The nanobody covers a largely nonpolar surface of its target, a GyrI-like domain-containing protein from Bacillaceae, where a helix runs beside an exposed β-strand edge and the neighboring loop.

Target sequence: MSYDILTLAAYRAIGLKWEGTFSEIVPNLKNVIQQMEDRADELEHKINSNIQLGLSYHTIENGFVHYAVYEVSEEQEIPDGMMEIKVPERTYV

Starting nanobody: DVQLVESGGGLVQPGGSLRLSCAASGRSISTYSMGWFRQAPGKAREFVVAISALGITEDAVSLEGRFTISRDNAKNTVYLQINSLRPEDTAVYYCASWKWNIFGFYGFPELADYWGQGTLVTVSS

Predicted starting complex, target first:
Amino acid sequence: MSYDILTLAAYRAIGLKWEGTFSEIVPNLKNVIQQMEDRADELEHKINSNIQLGLSYHTIENGFVHYAVYEVSEEQEIPDGMMEIKVPERTYV
Amino acid sequence: DVQLVESGGGLVQPGGSLRLSCAASGRSISTYSMGWFRQAPGKAREFVVAISALGITEDAVSLEGRFTISRDNAKNTVYLQINSLRPEDTAVYYCASWKWNIFGFYGFPELADYWGQGTLVTVSS
């Protein structure tokens, strides 16, 4: 049994969305992660400004949607090509 | 760029424990995910465990919780505690780091940004 329990409160994040098939995963994830790092300074009010987060969801057939994002403390103007996502509280074991 | 140097490998008896260290230099690892892979002779490199900058851990299910990762950002170092060692744990253990924090993707070695040179763990049969 793991005793390392961590609960992250709900938070707001802004960044880049990518979607594609599982066969495209390695080159495309590296690319979107790099793009988000390159554009990180376009975001204001970053929480932990050097910590890029990734969220992946299996919401499309034969693939997934990935969000390469930074947590932010408040609403702000969204840079071109980016989007805001609100992430619910989640507990990790 | 980040340089990773593993240490702590050696010869151990079955049932024993071992702690490996991974010292990072060049940049602080406080915002990076850190993790461990291993490679037994003649086999593919295998994911063992990772820890994100936020403290979220991901481990390989087949390893039955015998491998525990921890990080000490003040020392720029990551540790792997290996308990209940078995002969099949014999492998070169590699430290890896990622510039990102994506739960569920540490098991893809092609996505790691930096690698150490490895430290050999031999469990006597």

All structures and outcomes here are computed rather than measured, with each change judged by how convincing the predicted interface looks. Numbering runs sequentially along each chain and follows no antibody scheme. Each design is built on, and compared with, the best so far, called the reference.

The first design makes L111D in CDR3, and predicted binding is weaker. The leucine rests against V26, L29 and K30 of the target helix, while the aspartate variant finds no reliable pose. A charge probably suits this greasy patch poorly, even with a lysine nearby.

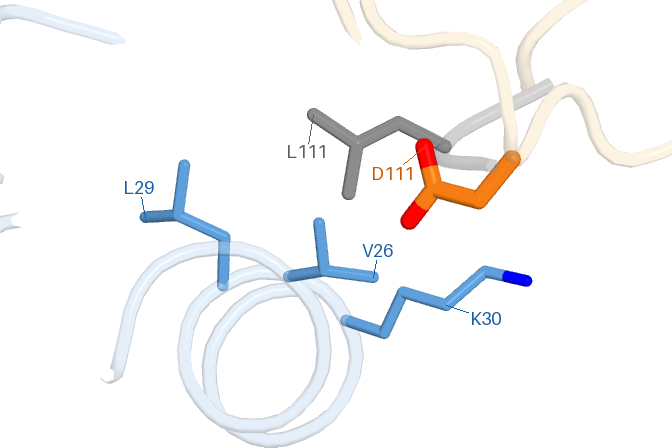
L111D is laid onto the earlier pose beside V26, L29 and K30, with the old side chain gray, the new one orange and target residues blue. Each close-up shows one of several predicted models, with close polar atoms joined by dashes; only those that persist from model to model count as bonds in the text.

L54F, in CDR2, also comes out behind in the prediction. The leucine only grazes the target's L6, L8, I51 and L53. A ring might seem able to fill that gap, but no dependable pose emerges, so the contacts leave the loss unexplained.

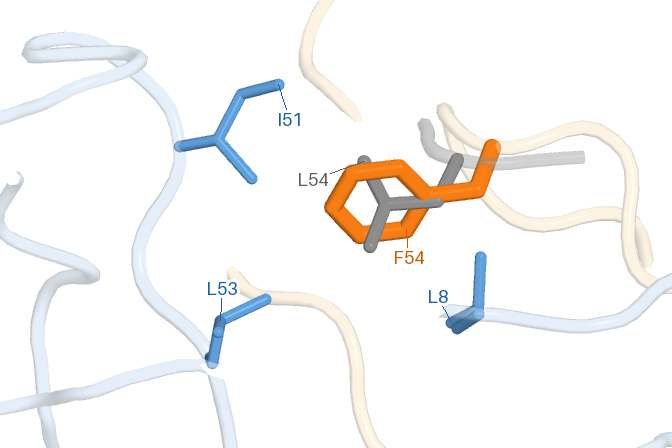
L54F is shown with target residues L8, I51 and L53.

With W100L in CDR3, the nanobody is predicted to bind more weakly. The tryptophan lies against the target's I33, and the leucine variant cannot be placed with confidence. Simply keeping this position hydrophobic appears insufficient.

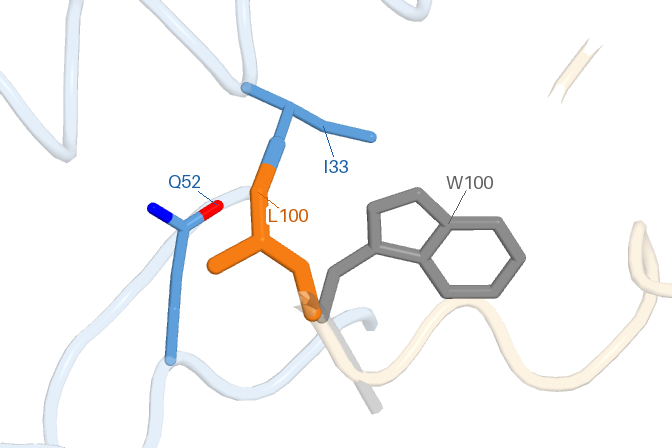
W100L is shown near the target's I33 and Q52.

The CDR3 pair I102V and L111I is disfavored by the calculation. The binder's I102 sits on the target's G54 and H66, and L111 on the helix. Both changes are conservative, yet the pose becomes uncertain, and neither can be blamed alone.

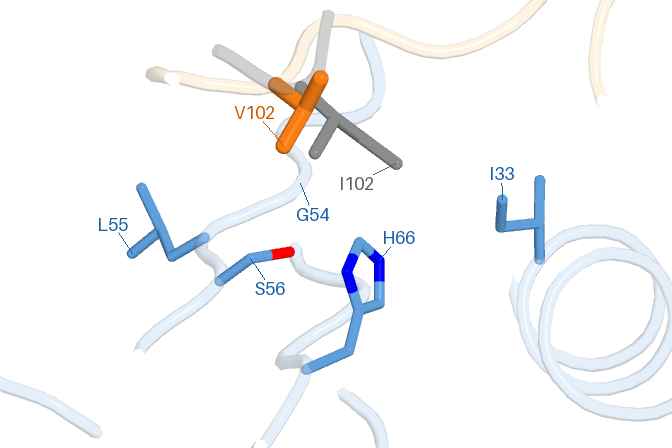
I102V is shown among the target's I33, G54, L55, S56 and H66.

Combining T31G in CDR1 with L111M makes predicted binding stronger. Methionine keeps the leucine's three helix partners, while glycine gives up most of the threonine's packing against the target's N50 and I51. The binder's S30 gains a hydrogen bond to N50, although its F103 leaves the target's Y92. This comparison cannot divide the credit, and both substitutions enter the reference.

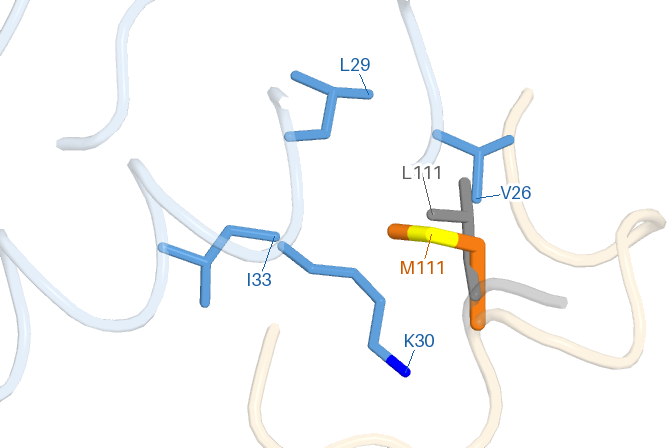
L111M is shown against the target's V26, L29, K30 and I33.

L54F together with I56G falls far behind in the prediction. In the reference, these CDR2 residues contact the target's L53, and its L6 and Y92, respectively; the variant has no reliable pose. Losing the isoleucine's nonpolar surface may compound the cost seen earlier with phenylalanine.

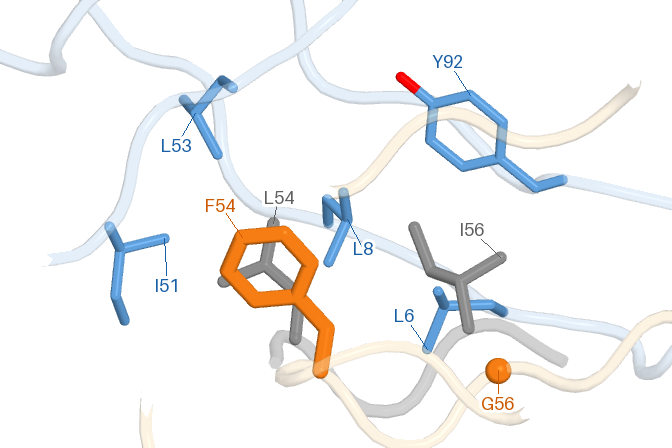
L54F and I56G are shown with the target's L6, L8, I51, L53 and Y92.

The W100S design is predicted to bind more tightly and becomes the reference. Serine still touches the target's I33, and adds packing and a hydrogen bond with Q52. The binder's K99 now hydrogen-bonds to Q34 and its D113 forms a salt bridge with the target's K30, while its I102 loses contact with I33, G54 and H66. A small polar residue may let CDR3 settle in a way that neither tryptophan nor leucine allows.

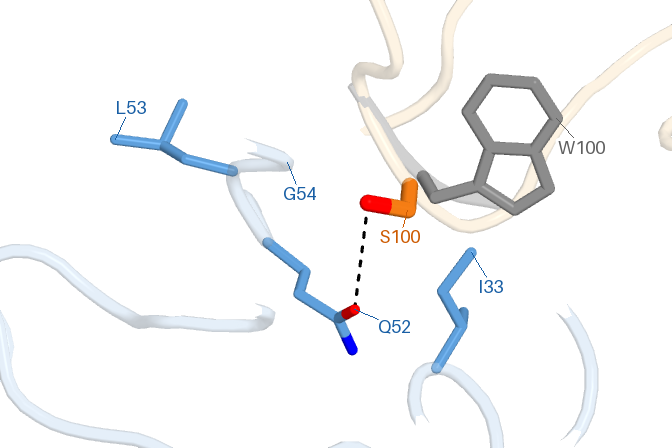
W100S is shown beside the target's I33, Q52, L53 and G54.

S30R, in CDR1, is inferior by the score. The serine's hydrogen bond to the target's N50 gives way to a glancing arginine contact with N50 and I51, and the binder's S100 shifts its hydrogen bond to the backbone of Q52. A short side chain seems better matched to this loop.

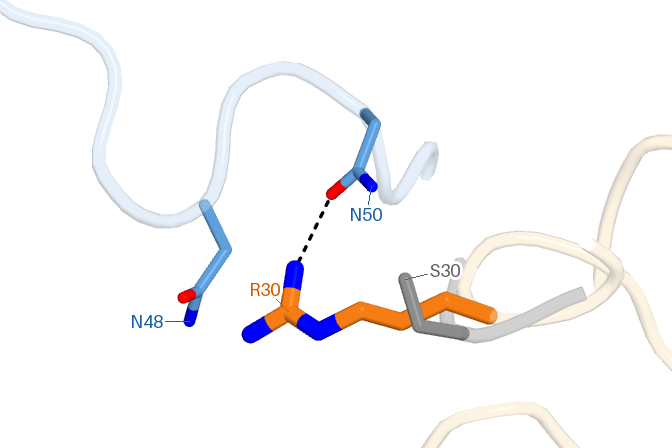
S30R is shown near the target's N48 and N50.

Restoring threonine with G31T makes predicted binding weaker. It packs against the target's N50 and I51 again, but the binder's S30 and K99 lose their hydrogen bonds to N50 and Q34, and S100 stops packing against Q52. Glycine's value may lie in leaving its neighbors room.

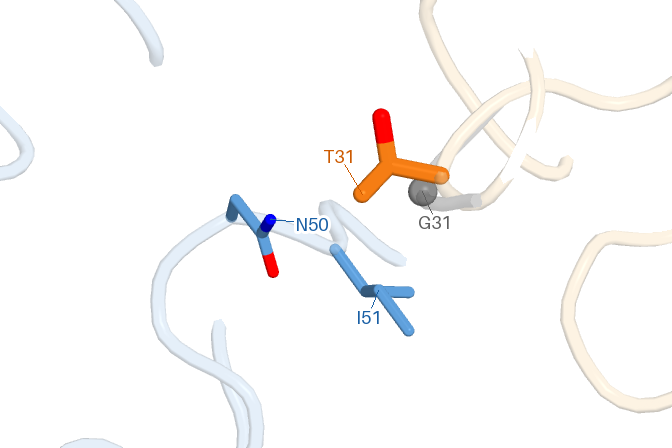
G31T is shown against the target's N50 and I51.

The calculation disfavors K99L in CDR3. The reference lysine hydrogen-bonds to the target's Q34 and forms a salt bridge with E37. Leucine can do neither and only brushes the surface, a loss apparently not repaid by a new hydrogen bond from the binder's S100 to the backbone of target G54.

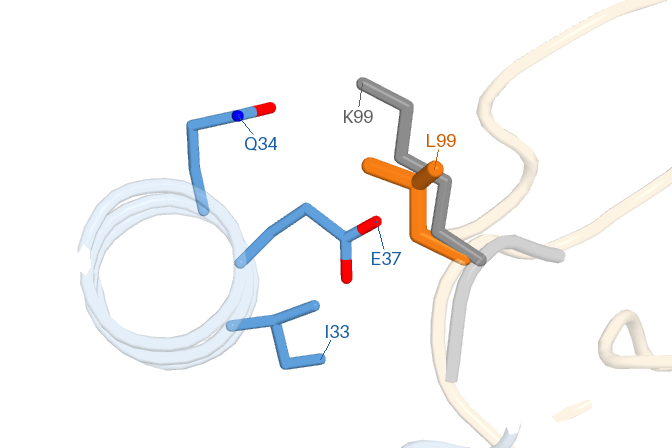
K99L is shown with the target's I33, Q34 and E37.

When G31T is paired with F105Y in CDR3, predicted binding is much weaker. Threonine again packs on the target loop, and the binder's S30 again loses N50. Tyrosine keeps the phenylalanine's contacts with the target's I25, L29, S56 and F64 and adds a hydrogen bond to S56. Since the drop exceeds that of G31T alone, the hydroxyl probably costs more to bury than it returns.

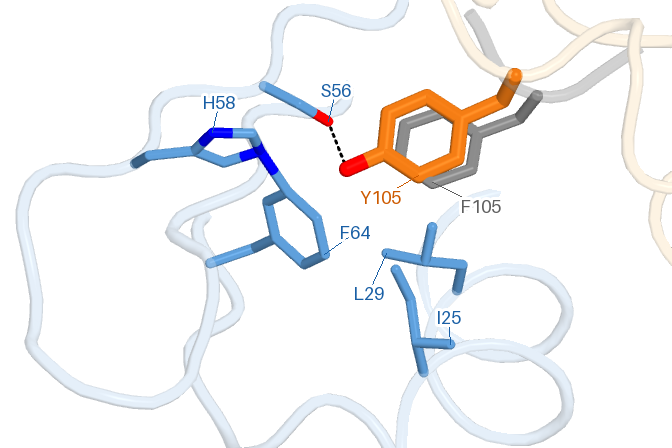
F105Y is shown among the target's I25, L29, S56, H58 and F64.

K99L with F105Y is likewise far inferior by the score. The lysine's polar contacts disappear, and the ring leaves the target's I25 and L29 to touch F22 and hydrogen-bond to H58. The binder's S100 also loses Q52, and M111 loses the target's K30. Again, adding tyrosine deepens the predicted loss.

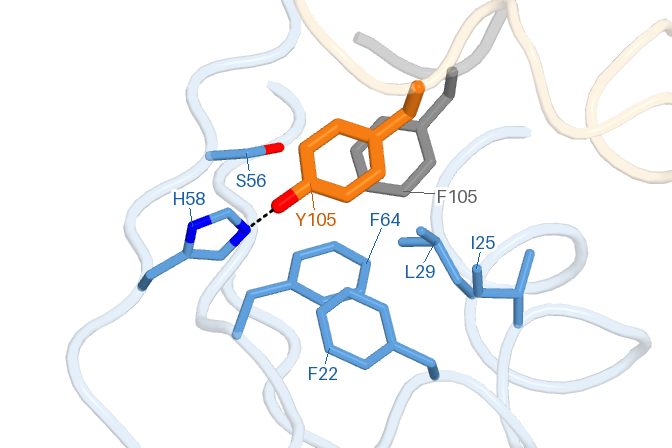
F105Y is shown with the target's F22, I25, L29, S56, H58 and F64.

N101Y, in CDR3, is predicted to bind more weakly. Both residues pair through their backbone with the target's Q52 and G54 and lie against L53. Only asparagine adds a side-chain hydrogen bond to the Q52 backbone, which likely helps secure the strand edge.

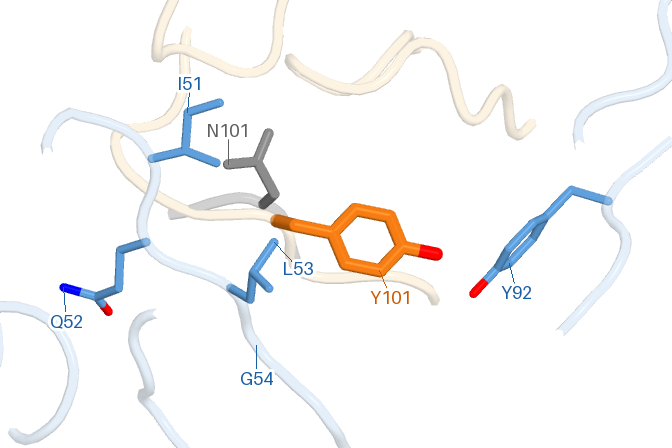
N101Y is shown along the target's I51, Q52, L53, G54 and Y92.

The charge reversal K99E is strongly disfavored by the calculation. Where lysine engaged the target's Q34 and E37, glutamate yields no trustworthy pose. Repulsion from E37 would explain why it fares worse than neutral leucine.

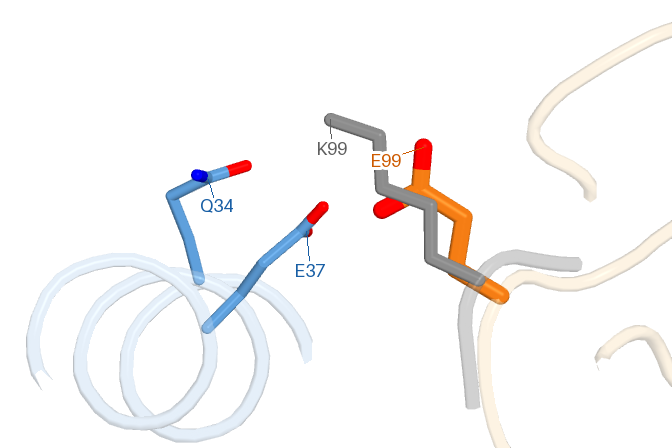
K99E is shown near the target's Q34 and E37.

For E110W in CDR3, predicted binding is far weaker. Tryptophan keeps the glutamate's packing on the target's V26 and its backbone hydrogen bond to K30, and also reaches I25. However, the binder's F105 loses I25 and its M111 loses V26, suggesting that the bulky ring displaces useful neighbors.

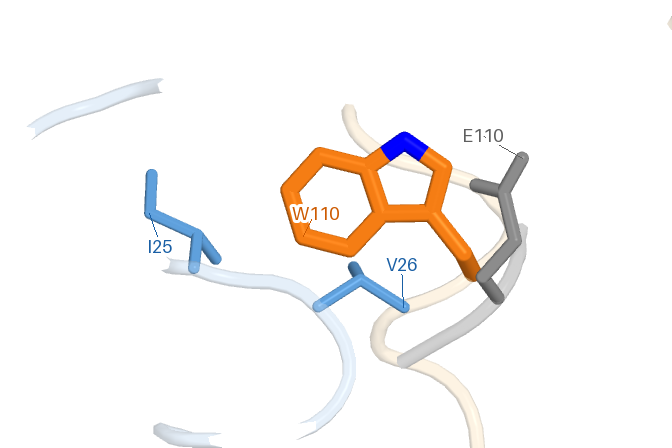
E110W is shown against the target's I25 and V26.

The reversion M111L comes out ahead in the prediction and is carried forward. Leucine covers the same target residues, V26, L29 and K30. The binder's F103 gains a backbone hydrogen bond with the target's G54, while D113 loses its salt bridge. Leucine may seat the loop better, which suggests that the earlier paired gain came from T31G.

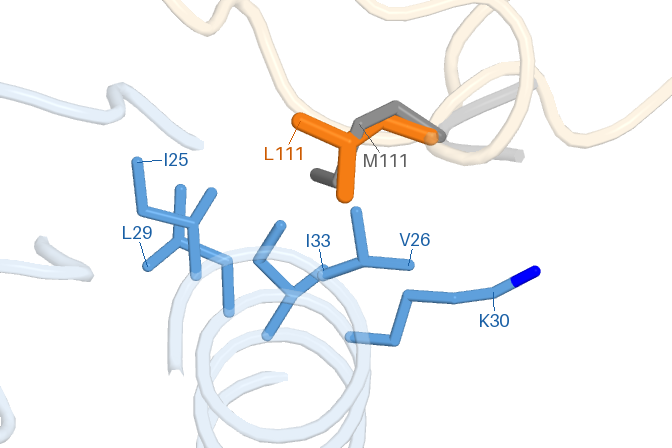
M111L is shown with the target's I25, V26, L29, K30 and I33.

F105Y combined with D113N in CDR3 is inferior by the score. Tyrosine hydrogen-bonds to the target's H58 but loses L29 and S56, and asparagine merely skims K30, where aspartate had no steady contact. Despite small gains elsewhere, the binder's F103 loses its hold on the target's L53, G54 and L55. This fits the other tyrosine results, though the two effects are not separated.

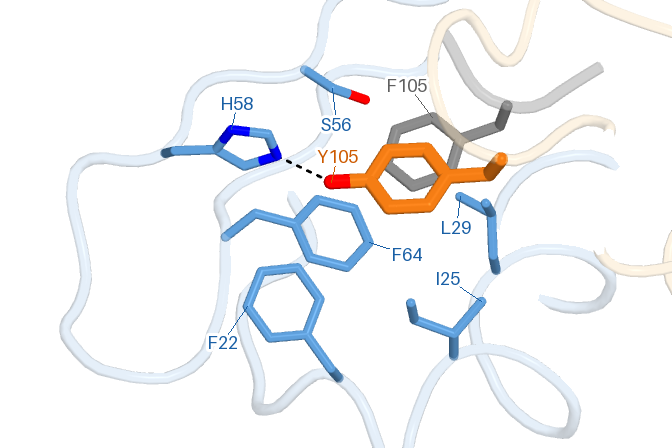
F105Y is shown amid the target's F22, I25, L29, S56, H58 and F64.

The best design overall is therefore the one made by M111L, which differs from the start only by T31G and W100S. It is far superior to the start by the score, although its predicted interface is only moderately confident.

Final nanobody: DVQLVESGGGLVQPGGSLRLSCAASGRSISGYSMGWFRQAPGKAREFVVAISALGITEDAVSLEGRFTISRDNAKNTVYLQINSLRPEDTAVYYCASWKSNIFGFYGFPELADYWGQGTLVTVSS

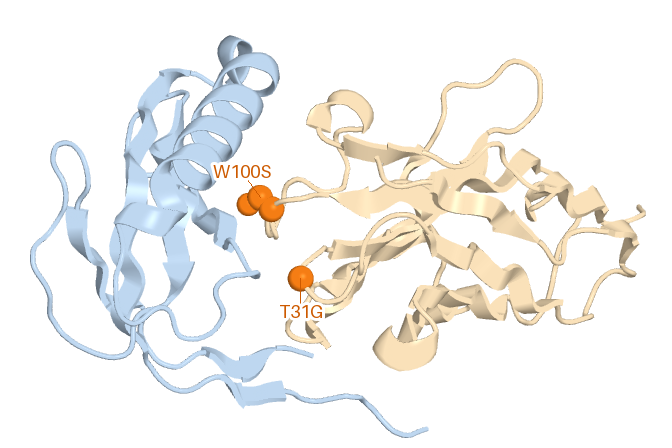
The whole final complex has the target in pale blue, the binder in pale orange and side chains that differ from the start as orange spheres.

The predictions favor a binder whose CDR3 pairs with the target's strand edge, using the backbones of N101 and F103 against Q52 and G54, helped by the asparagine side chain and a small polar S100. The nonpolar face formed by the target's I25, V26, L29 and F64 takes the binder's F105, F108 and L111, while Q34 and E37 call for a positive residue such as K99. At the rim, the calculation prefers the compact S30 and G31 beside the target's N50, and retaining the binder's L54 and I56 against L53 and Y92. It disfavors negative charge at binder positions 99 and 111, extra bulk at 30, 31, 54, 101 and 110, large hydrophobic residues at 100 and, on the evidence of paired substitutions, a hydroxyl on the ring at 105.